# Refining a minibinder against barstar

The target is barstar (barnase inhibitor) from Janthinobacterium.

Target sequence: MKKIDIFVCSDTEIRSCASWQDAFDSFPVTGITLPGELDFASLGQLLTHSTASVLRPVPILGGDLYVFSTAIGQALDRIAADDLADIAVAWAQTAPWAGLEVNPVDLAGFLMELKANWHRSATPDKALFLWLDA

Starting binder sequence: SAEEIRRDIKLLFKAAKKVVEKVEREGREDVYDVFADPEKFERYVREVIEEEGLEIPEDRLREFLRKFAEVADNPELFIEALRQ

Backbone model:
Amino acid sequence: MKKIDIFVCSDTEIRSCASWQDAFDSFPVTGITLPGELDFASLGQLLTHSTASVLRPVPILGGDLYVFSTAIGQALDRIAADDLADIAVAWAQTAPWAGLEVNPVDLAGFLMELKANWHRSATPDKALFLWLDA
Amino acid sequence: SAEEIRRDIKLLFKAAKKVVEKVEREGREDVYDVFADPEKFERYVREVIEEEGLEIPEDRLREFLRKFAEVADNPELFIEALRQ
């Protein structure tokens, strides 16, 4: 099982955190635990219709922190909640999960929570930061 | 099939949006209280499915209701997502 958390905050805000727990306590966060590898390249393609890289490492807080490209947040602004269900089903069918039981309802709920957290943040220059719990 | 799963999930989210509309239209309950109470939410979802004539397999409905029960402590996120 892989556990991830996605924070909504600015680069300045995350760099001011002393620890992962400080970020978790301070910013809107969407978490999920799923079997196998999460295919963020495929999710990025589904959301943006582009094969461009969607994640960049951010070497702070002593762990596996990444930031999504700005195109992902822009896609969350544009894509209606009903259409995220289609994306969740397509994402559940990607190759890293072949032969694993991934529930597309859980993925749809994750994407909807992520969109809601993204929408409610008023932070200027907000971005999506991914924390992988190894 | 993938097409059936996609159709079922879209119908379930449509039903959840209709629950918000129904609760607000009737004015008898607070929509946040409905989404925070899994038994109330299930009753409203099943009412909407019947009223709209939606054909959704019971196992898919159960998976959906289980997911909503997991988030009942913070229903605002789902209500806001359904309104977007």

None of these binders has been made or tested; all structures and outcomes are computed predictions.

## Design 1: V71L

Q: Would the V71L variant be expected to outcompete the starting binder for the target?

A: Yes, plausibly it would. The starting binder cannot be placed reliably on the target, while the new L71, in binder helix 4, just grazes target G109 and E113. Leucine reaches farther than valine, but so light a touch hardly explains the gain. This design becomes the incumbent, the best so far and the base for further mutations.

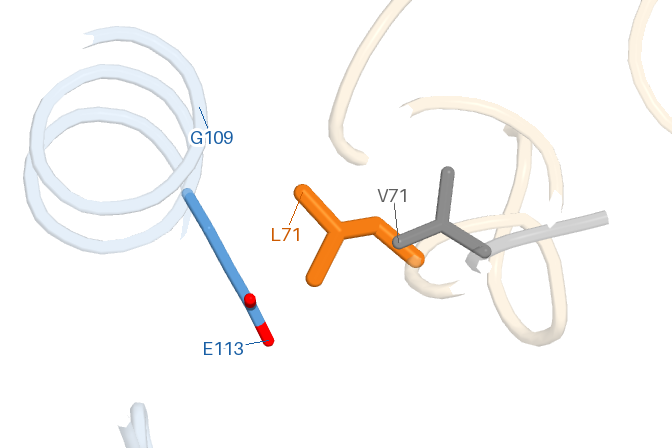
V71L is shown with the old side chain in gray, the new one in orange, and target G109 and E113 in blue. Here and below, any dashes link polar atoms that lie close in one sampled model; the text goes by what most predictions agree on, which may be fewer bonds.

## Design 2: I9L

Q: Does I9L make the incumbent a better or a worse binder?

A: A better binder, by prediction. Both side chains, in binder helix 1, rest against target A85, P104 and V105. Nearby, binder K10 gains a salt bridge to target D83, and binder F13 gains contact with target D82. Leucine branches farther from the backbone, which may let the helix settle more comfortably. I9L is kept.

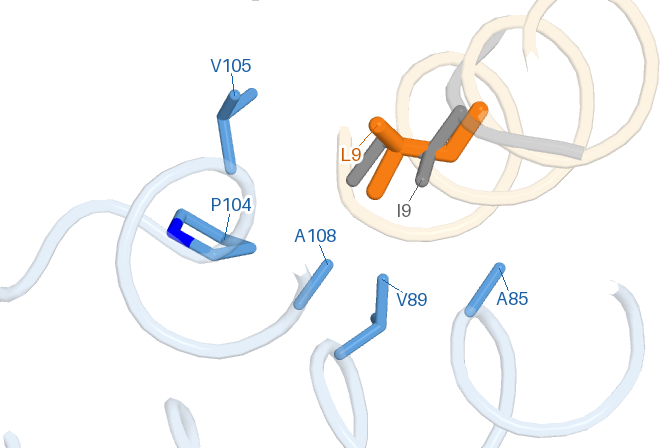
I9L is shown beside target A85, V89, P104, V105 and A108.

## Design 3: F13H and Q84H

Q: Is the variant with F13H and Q84H predicted to bind more tightly than the incumbent?

A: No, the prediction is far weaker binding. Binder F13 lies against target D82, A85, A108 and M112, and the binder's terminal Q84 hydrogen-bonds to target K115 and H119. With the histidines, no reliable binding arrangement emerges. A polar ring may suit the mostly nonpolar patch under F13 poorly, but either mutation could be responsible. Both are dropped.

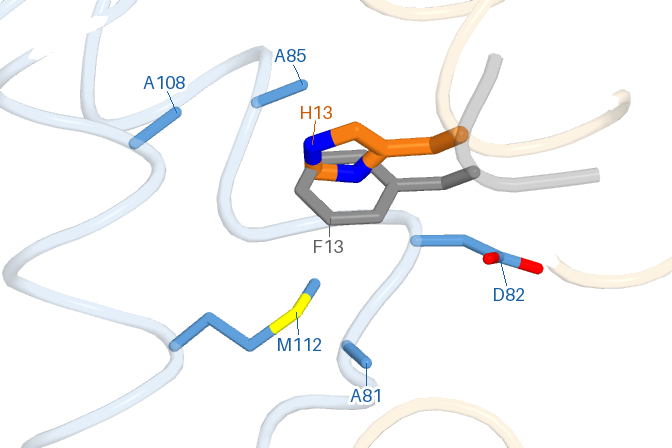
F13H is shown with target D82, A85, A108 and M112.

## Design 4: K10N and L71H

Q: Which tag fits the prediction for K10N with L71H: better, worse or tie?

A: Worse, by a wide margin. Binder K10 forms salt bridges with target D83 and D86, and binder L71 leans on target E113. The variant has no dependable placement. Neutral asparagine cannot replace those charge pairs, and histidine is more polar than leucine, so both mutations may contribute. The incumbent stays.

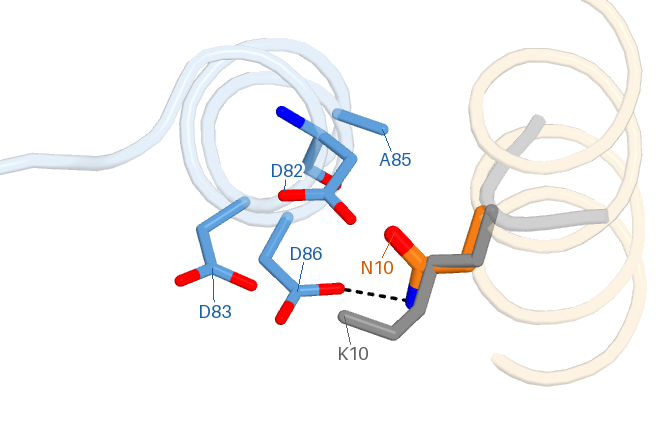
K10N is shown near target D82, D83, A85 and D86.

## Design 5: F13L and L77A

Q: Would F13L and L77A help or hurt the modelled interaction?

A: Help. Binder L13 keeps target D82 and A85 but gives up A108 and M112. In binder helix 5, A77 keeps target A116 and R120 but gives up N117.

Elsewhere, binder L9 trades target V105 for A108, while binder K14 and A81 reach target D82 and K115, respectively. Smaller side chains may let their neighbors approach, though neither mutation can be credited alone. Both are carried forward.

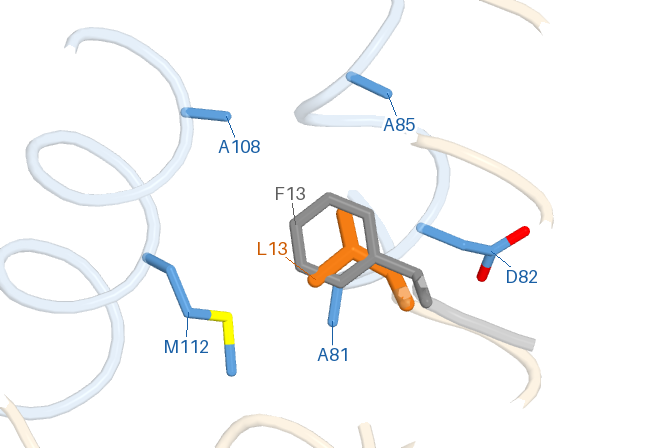
F13L is shown among target D82, A85, A108 and M112.

## Design 6: L13S

Q: Would the L13S variant outcompete the incumbent for the target?

A: No, it is predicted to lose heavily. Binder L13 touches target D82 and A85, whereas serine reaches only D82. Binder L9 slips from target A108 back to V105, and binder A81 loses target K115. Serine is probably too small and polar to cover this surface. Leucine stays.

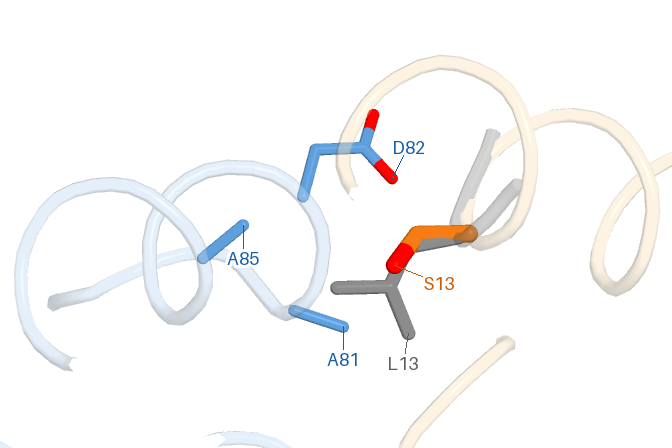
L13S is shown next to target A81, D82 and A85.

## Design 7: L82Q

Q: Does L82Q make for a better or a worse binder?

A: A much worse binder, as computed. L82, in binder helix 5, sits against target M112, which glutamine only brushes. Binder K14 and A81 also lose their contacts with target D82 and K115. A polar amide may disturb nonpolar packing, either against the methionine or within the binder. The mutation is discarded.

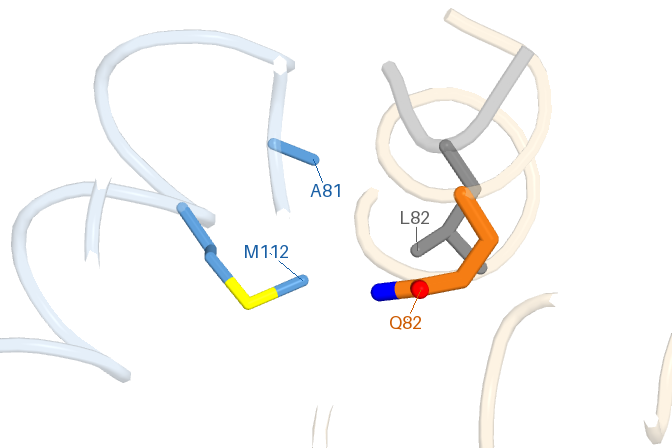
L82Q is shown with target A81 and M112.

## Design 8: L71V and A77L

Q: Does the variant with L71V and A77L bind more tightly than the incumbent?

A: No, it is expected to bind far less tightly. Both mutations restore starting residues. Binder L71 rests on target E113, while valine merely skims G109 and E113. Binder L77 meets target A116 and R120 just as alanine does, so its bulk adds no partner.

Binder R66 loses its salt bridge to target D106, and binder K14 and A81 again lose target D82 and K115. Too little reach at 71 and too much bulk at 77 may unseat the helices. Neither is kept.

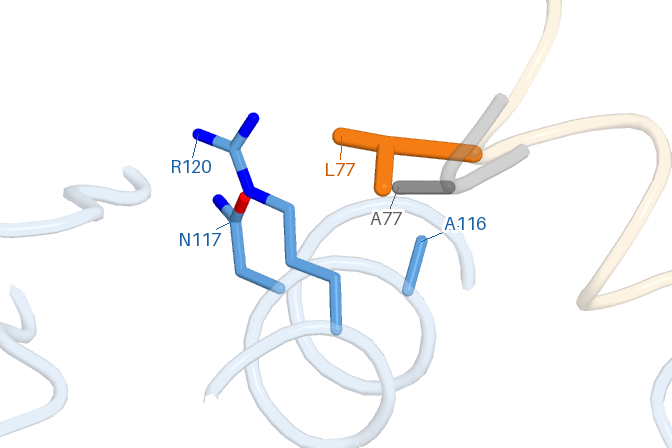
A77L is shown beside target A116, N117 and R120.

## Design 9: R60K and L82S

Q: Is the prediction for R60K with L82S better, worse or a tie?

A: Far worse. In the incumbent, R60 of helix 4 hardly reaches target V105, while binder L82 contacts target M112. The variant cannot be positioned with confidence. Since R60K preserves charge and L82Q alone is damaging, the polar serine is the likelier cause, though it is not tested separately. The incumbent stands.

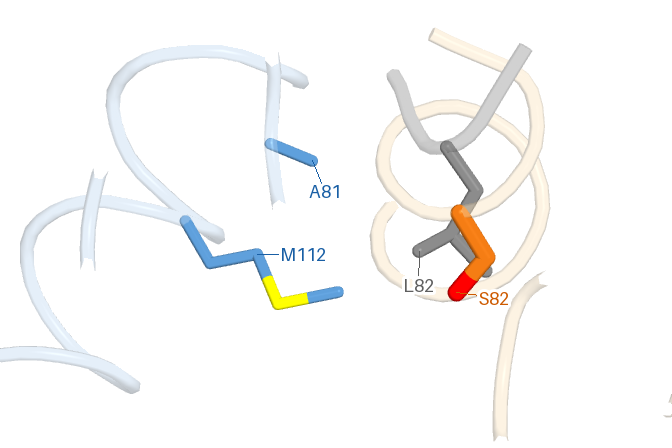
L82S is shown near target A81 and M112.

## Design 10: F68Y

Q: Would F68Y help or hurt the interaction with the target?

A: It is predicted to hurt. F68, in binder helix 4, presses on target M112, but tyrosine makes no lasting target contact. Binder L9 picks up target V105, while binder A81 loses target K115. The only chemical addition is a hydroxyl, which may be costly to bury in nonpolar surroundings. Phenylalanine is retained.

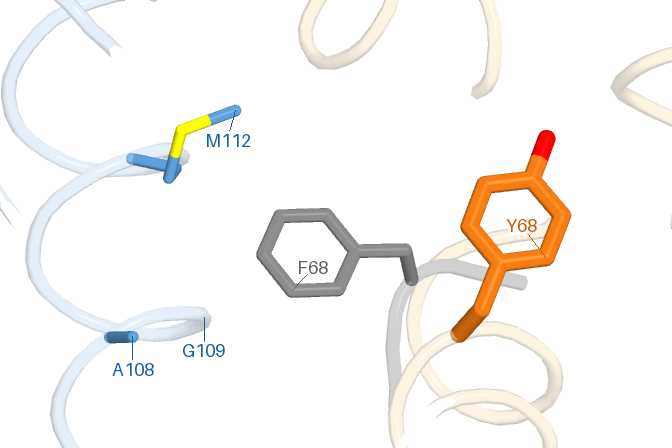
F68Y is shown with target A108, G109 and M112.

## Design 11: I56V and P75A

Q: Would the variant with I56V and P75A be expected to outcompete the incumbent?

A: Yes, plausibly it would. Neither binder position, 56 in a loop or 75 in helix 5, holds a steady target contact before or after. Binder L9 gains target V105 and binder F68 gains target A108, while binder L82 leaves target M112. The benefit seems indirect, perhaps an adjustment of the binder's own fold. Both mutations join the incumbent.

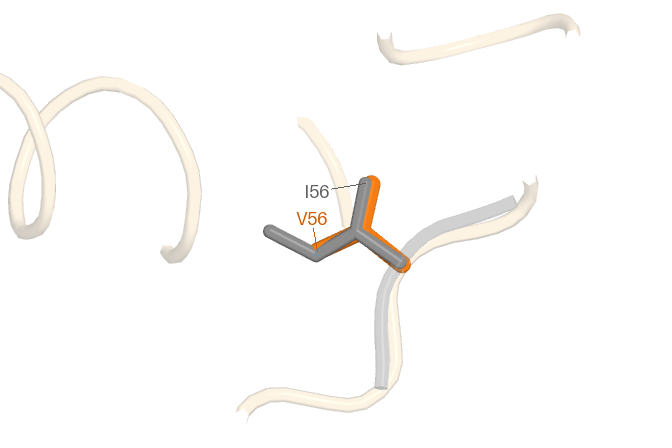
I56V is shown with no target residue close enough to draw.

## Design 12: A77R

Q: Does A77R turn the incumbent into a better or a worse binder?

A: A worse binder, by prediction. Arginine keeps alanine's contacts with target A116 and R120 and adds hydrogen bonds to target T30 and N117. However, it brings a positive charge close to R120, and binder F68 loses target A108. Repulsion or crowding may outweigh the new hydrogen bonds. Alanine stays.

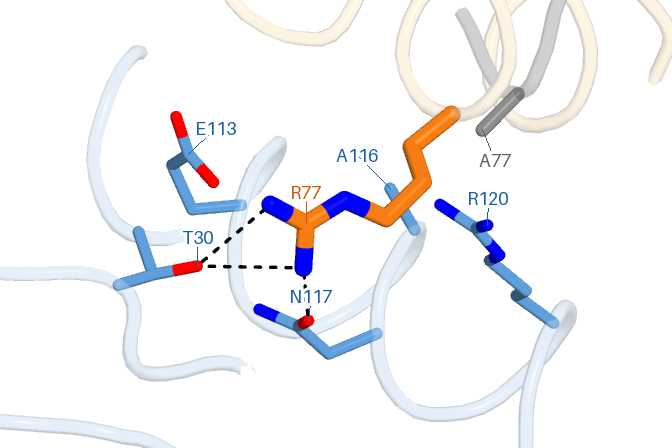
A77R is shown among target T30, E113, A116, N117 and R120.

## Design 13: L9F and Q84S

Q: Do L9F and Q84S give tighter predicted binding than the incumbent has?

A: No, far weaker predicted binding. Binder L9 nestles among target A85, V105 and A108, and binder Q84 hydrogen-bonds to target K115 and H119. The variant yields no trustworthy complex. Phenylalanine may overfill the first site, and serine may fall short of the second, but their effects cannot be separated. Both are rejected.

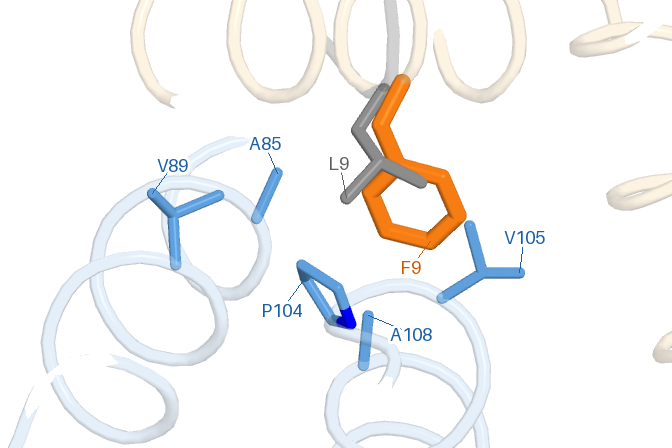
L9F is shown beside target A85, V89, P104, V105 and A108.

## Design 14: L71R and A77R

Q: How should L71R with A77R be tagged: better, worse or tie?

A: Much worse, as modelled. Binder L71 lies against target M112 and E113, whereas R71 only grazes D106 and G109. Binder R77 contacts target E113 and A116 and hydrogen-bonds to N117, but again sits near the positive R120.

Binder L13 gains target A85 and M112, and binder K67 pairs with target D106, but binder I5, L9 and K17 lose their links to target P104, V105 and D82, respectively. Because A77R alone costs less, L71R probably adds damage. Neither is kept.

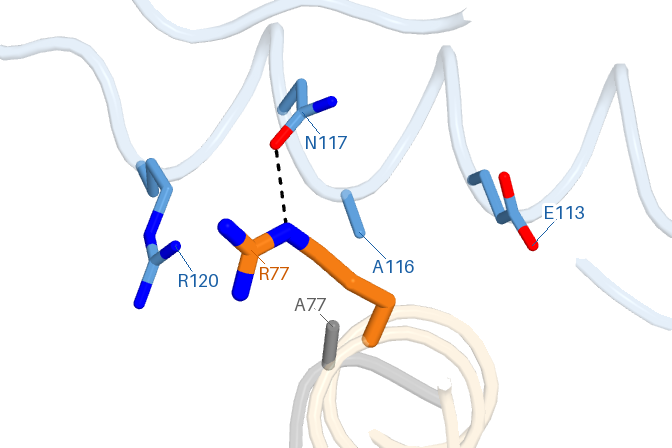
A77R is shown with target E113, A116, N117 and R120, with the old binder laid onto the new pose.

## Design 15: L9E and F68W

Q: Would L9E and F68W help or hurt the computed interaction?

A: Hurt, severely. Binder L9 covers target A85, V105 and A108, and binder F68 covers target A108, G109 and M112. After mutation, no convincing placement remains. Glutamate brings charge to a nonpolar patch, and tryptophan may be too large for phenylalanine's space. Either could explain the loss, and the incumbent is unchanged.

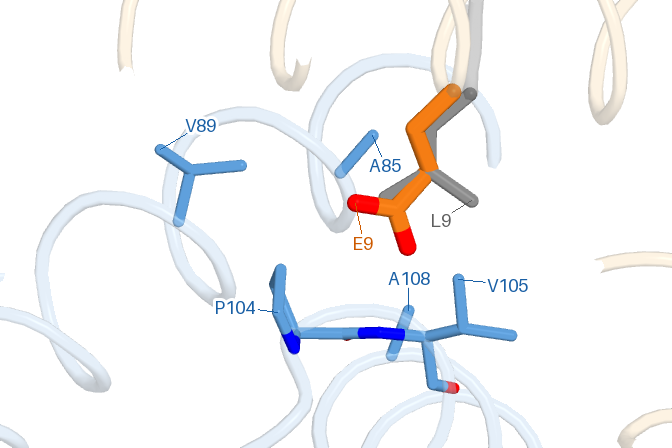
L9E is shown near target A85, V89, P104, V105 and A108.

## Design 16: L13F and N74D

Q: Would the variant with L13F and N74D outcompete the incumbent?

A: No, it would be expected to lose. Binder L13 touches target D82, while phenylalanine reaches A85, A108 and M112 instead. In a binder loop, N74 hydrogen-bonds to target N117 and R120; aspartate forms a salt bridge with R120 but sits near the target's negative E113.

Binder K10, K67 and F68 also lose packing against target D86, V105 and A108, respectively. Bulk at 13, repulsion at 74 or both may be to blame. The pair is dropped.

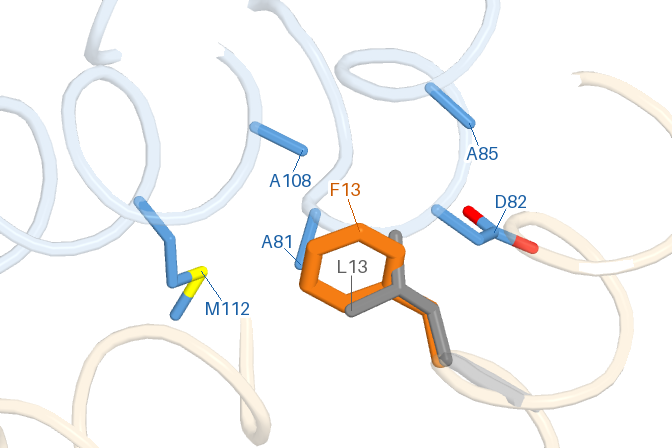
L13F is shown with target D82, A85, A108 and M112.

## Design 17: I5V and L11D

Q: Do I5V and L11D produce a better or a worse binder?

A: A better binder, by prediction. Both lie in binder helix 1. V5 keeps isoleucine's contact with target P104, and position 11 has no consistent target contact in either form. Binder K10 gains target D82, and binder L13 regains target A85. The helix may sit more snugly, but the contacts do not reveal which mutation matters. Both are kept.

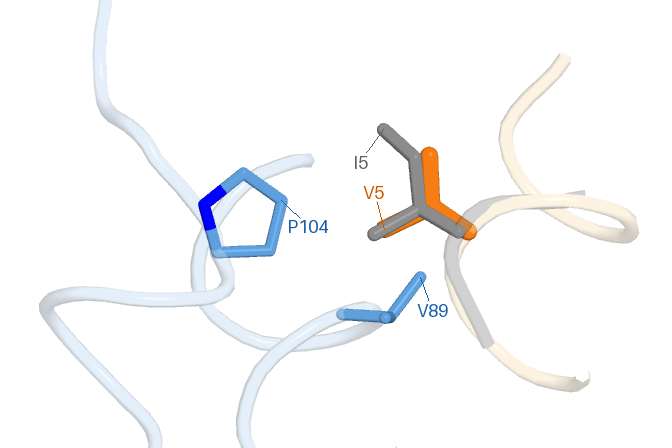
I5V is shown beside target V89 and P104.

## What this target wants from a binder

Design 17 is the best overall, predicted to be far better than the start and to have a confidently placed interface. It carries I5V, I9L, L11D, F13L, I56V, V71L, P75A and L77A.

Final binder sequence: SAEEVRRDLKDLLKAAKKVVEKVEREGREDVYDVFADPEKFERYVREVIEEEGLEVPEDRLREFLRKFAELADNAEAFIEALRQ

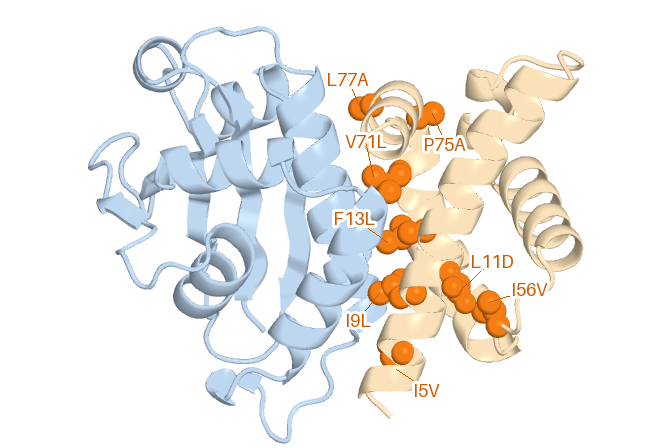
The final complex is shown with the target in pale blue, the binder in pale orange, and side chains that differ from the start as orange spheres.

The predictions favor a nonpolar center of carefully sized side chains. Binder L9 covers target A85, V105 and A108, and binder L13 covers target D82 and A85. Binder F68 and L71 meet at target M112, which binder F78 also touches. Leucine is favored at binder position 82 too, possibly to support the fold, since its target contact does not persist.

Around that center, the favored design answers the target's aspartates with positive charge: binder R6, K10 and K17 pair with the cluster of target D82, D83 and D86, and binder R66 pairs with target D106. Near target N117 and R120, it uses a neutral N74 and a small A77, and it keeps Q84 against target K115 and H119.

Single mutations argue against serine at binder position 13, tyrosine at 68, arginine at 77 and glutamine at 82. With less certainty, paired mutations argue against charge or an aromatic ring at 9, loss of the positive charge at 10, polar or charged residues at 71, and aspartate at 74. Overall, the predictions favor side chains that let their neighbors stay in contact over larger ones that gain partners at the expense of the surrounding interface.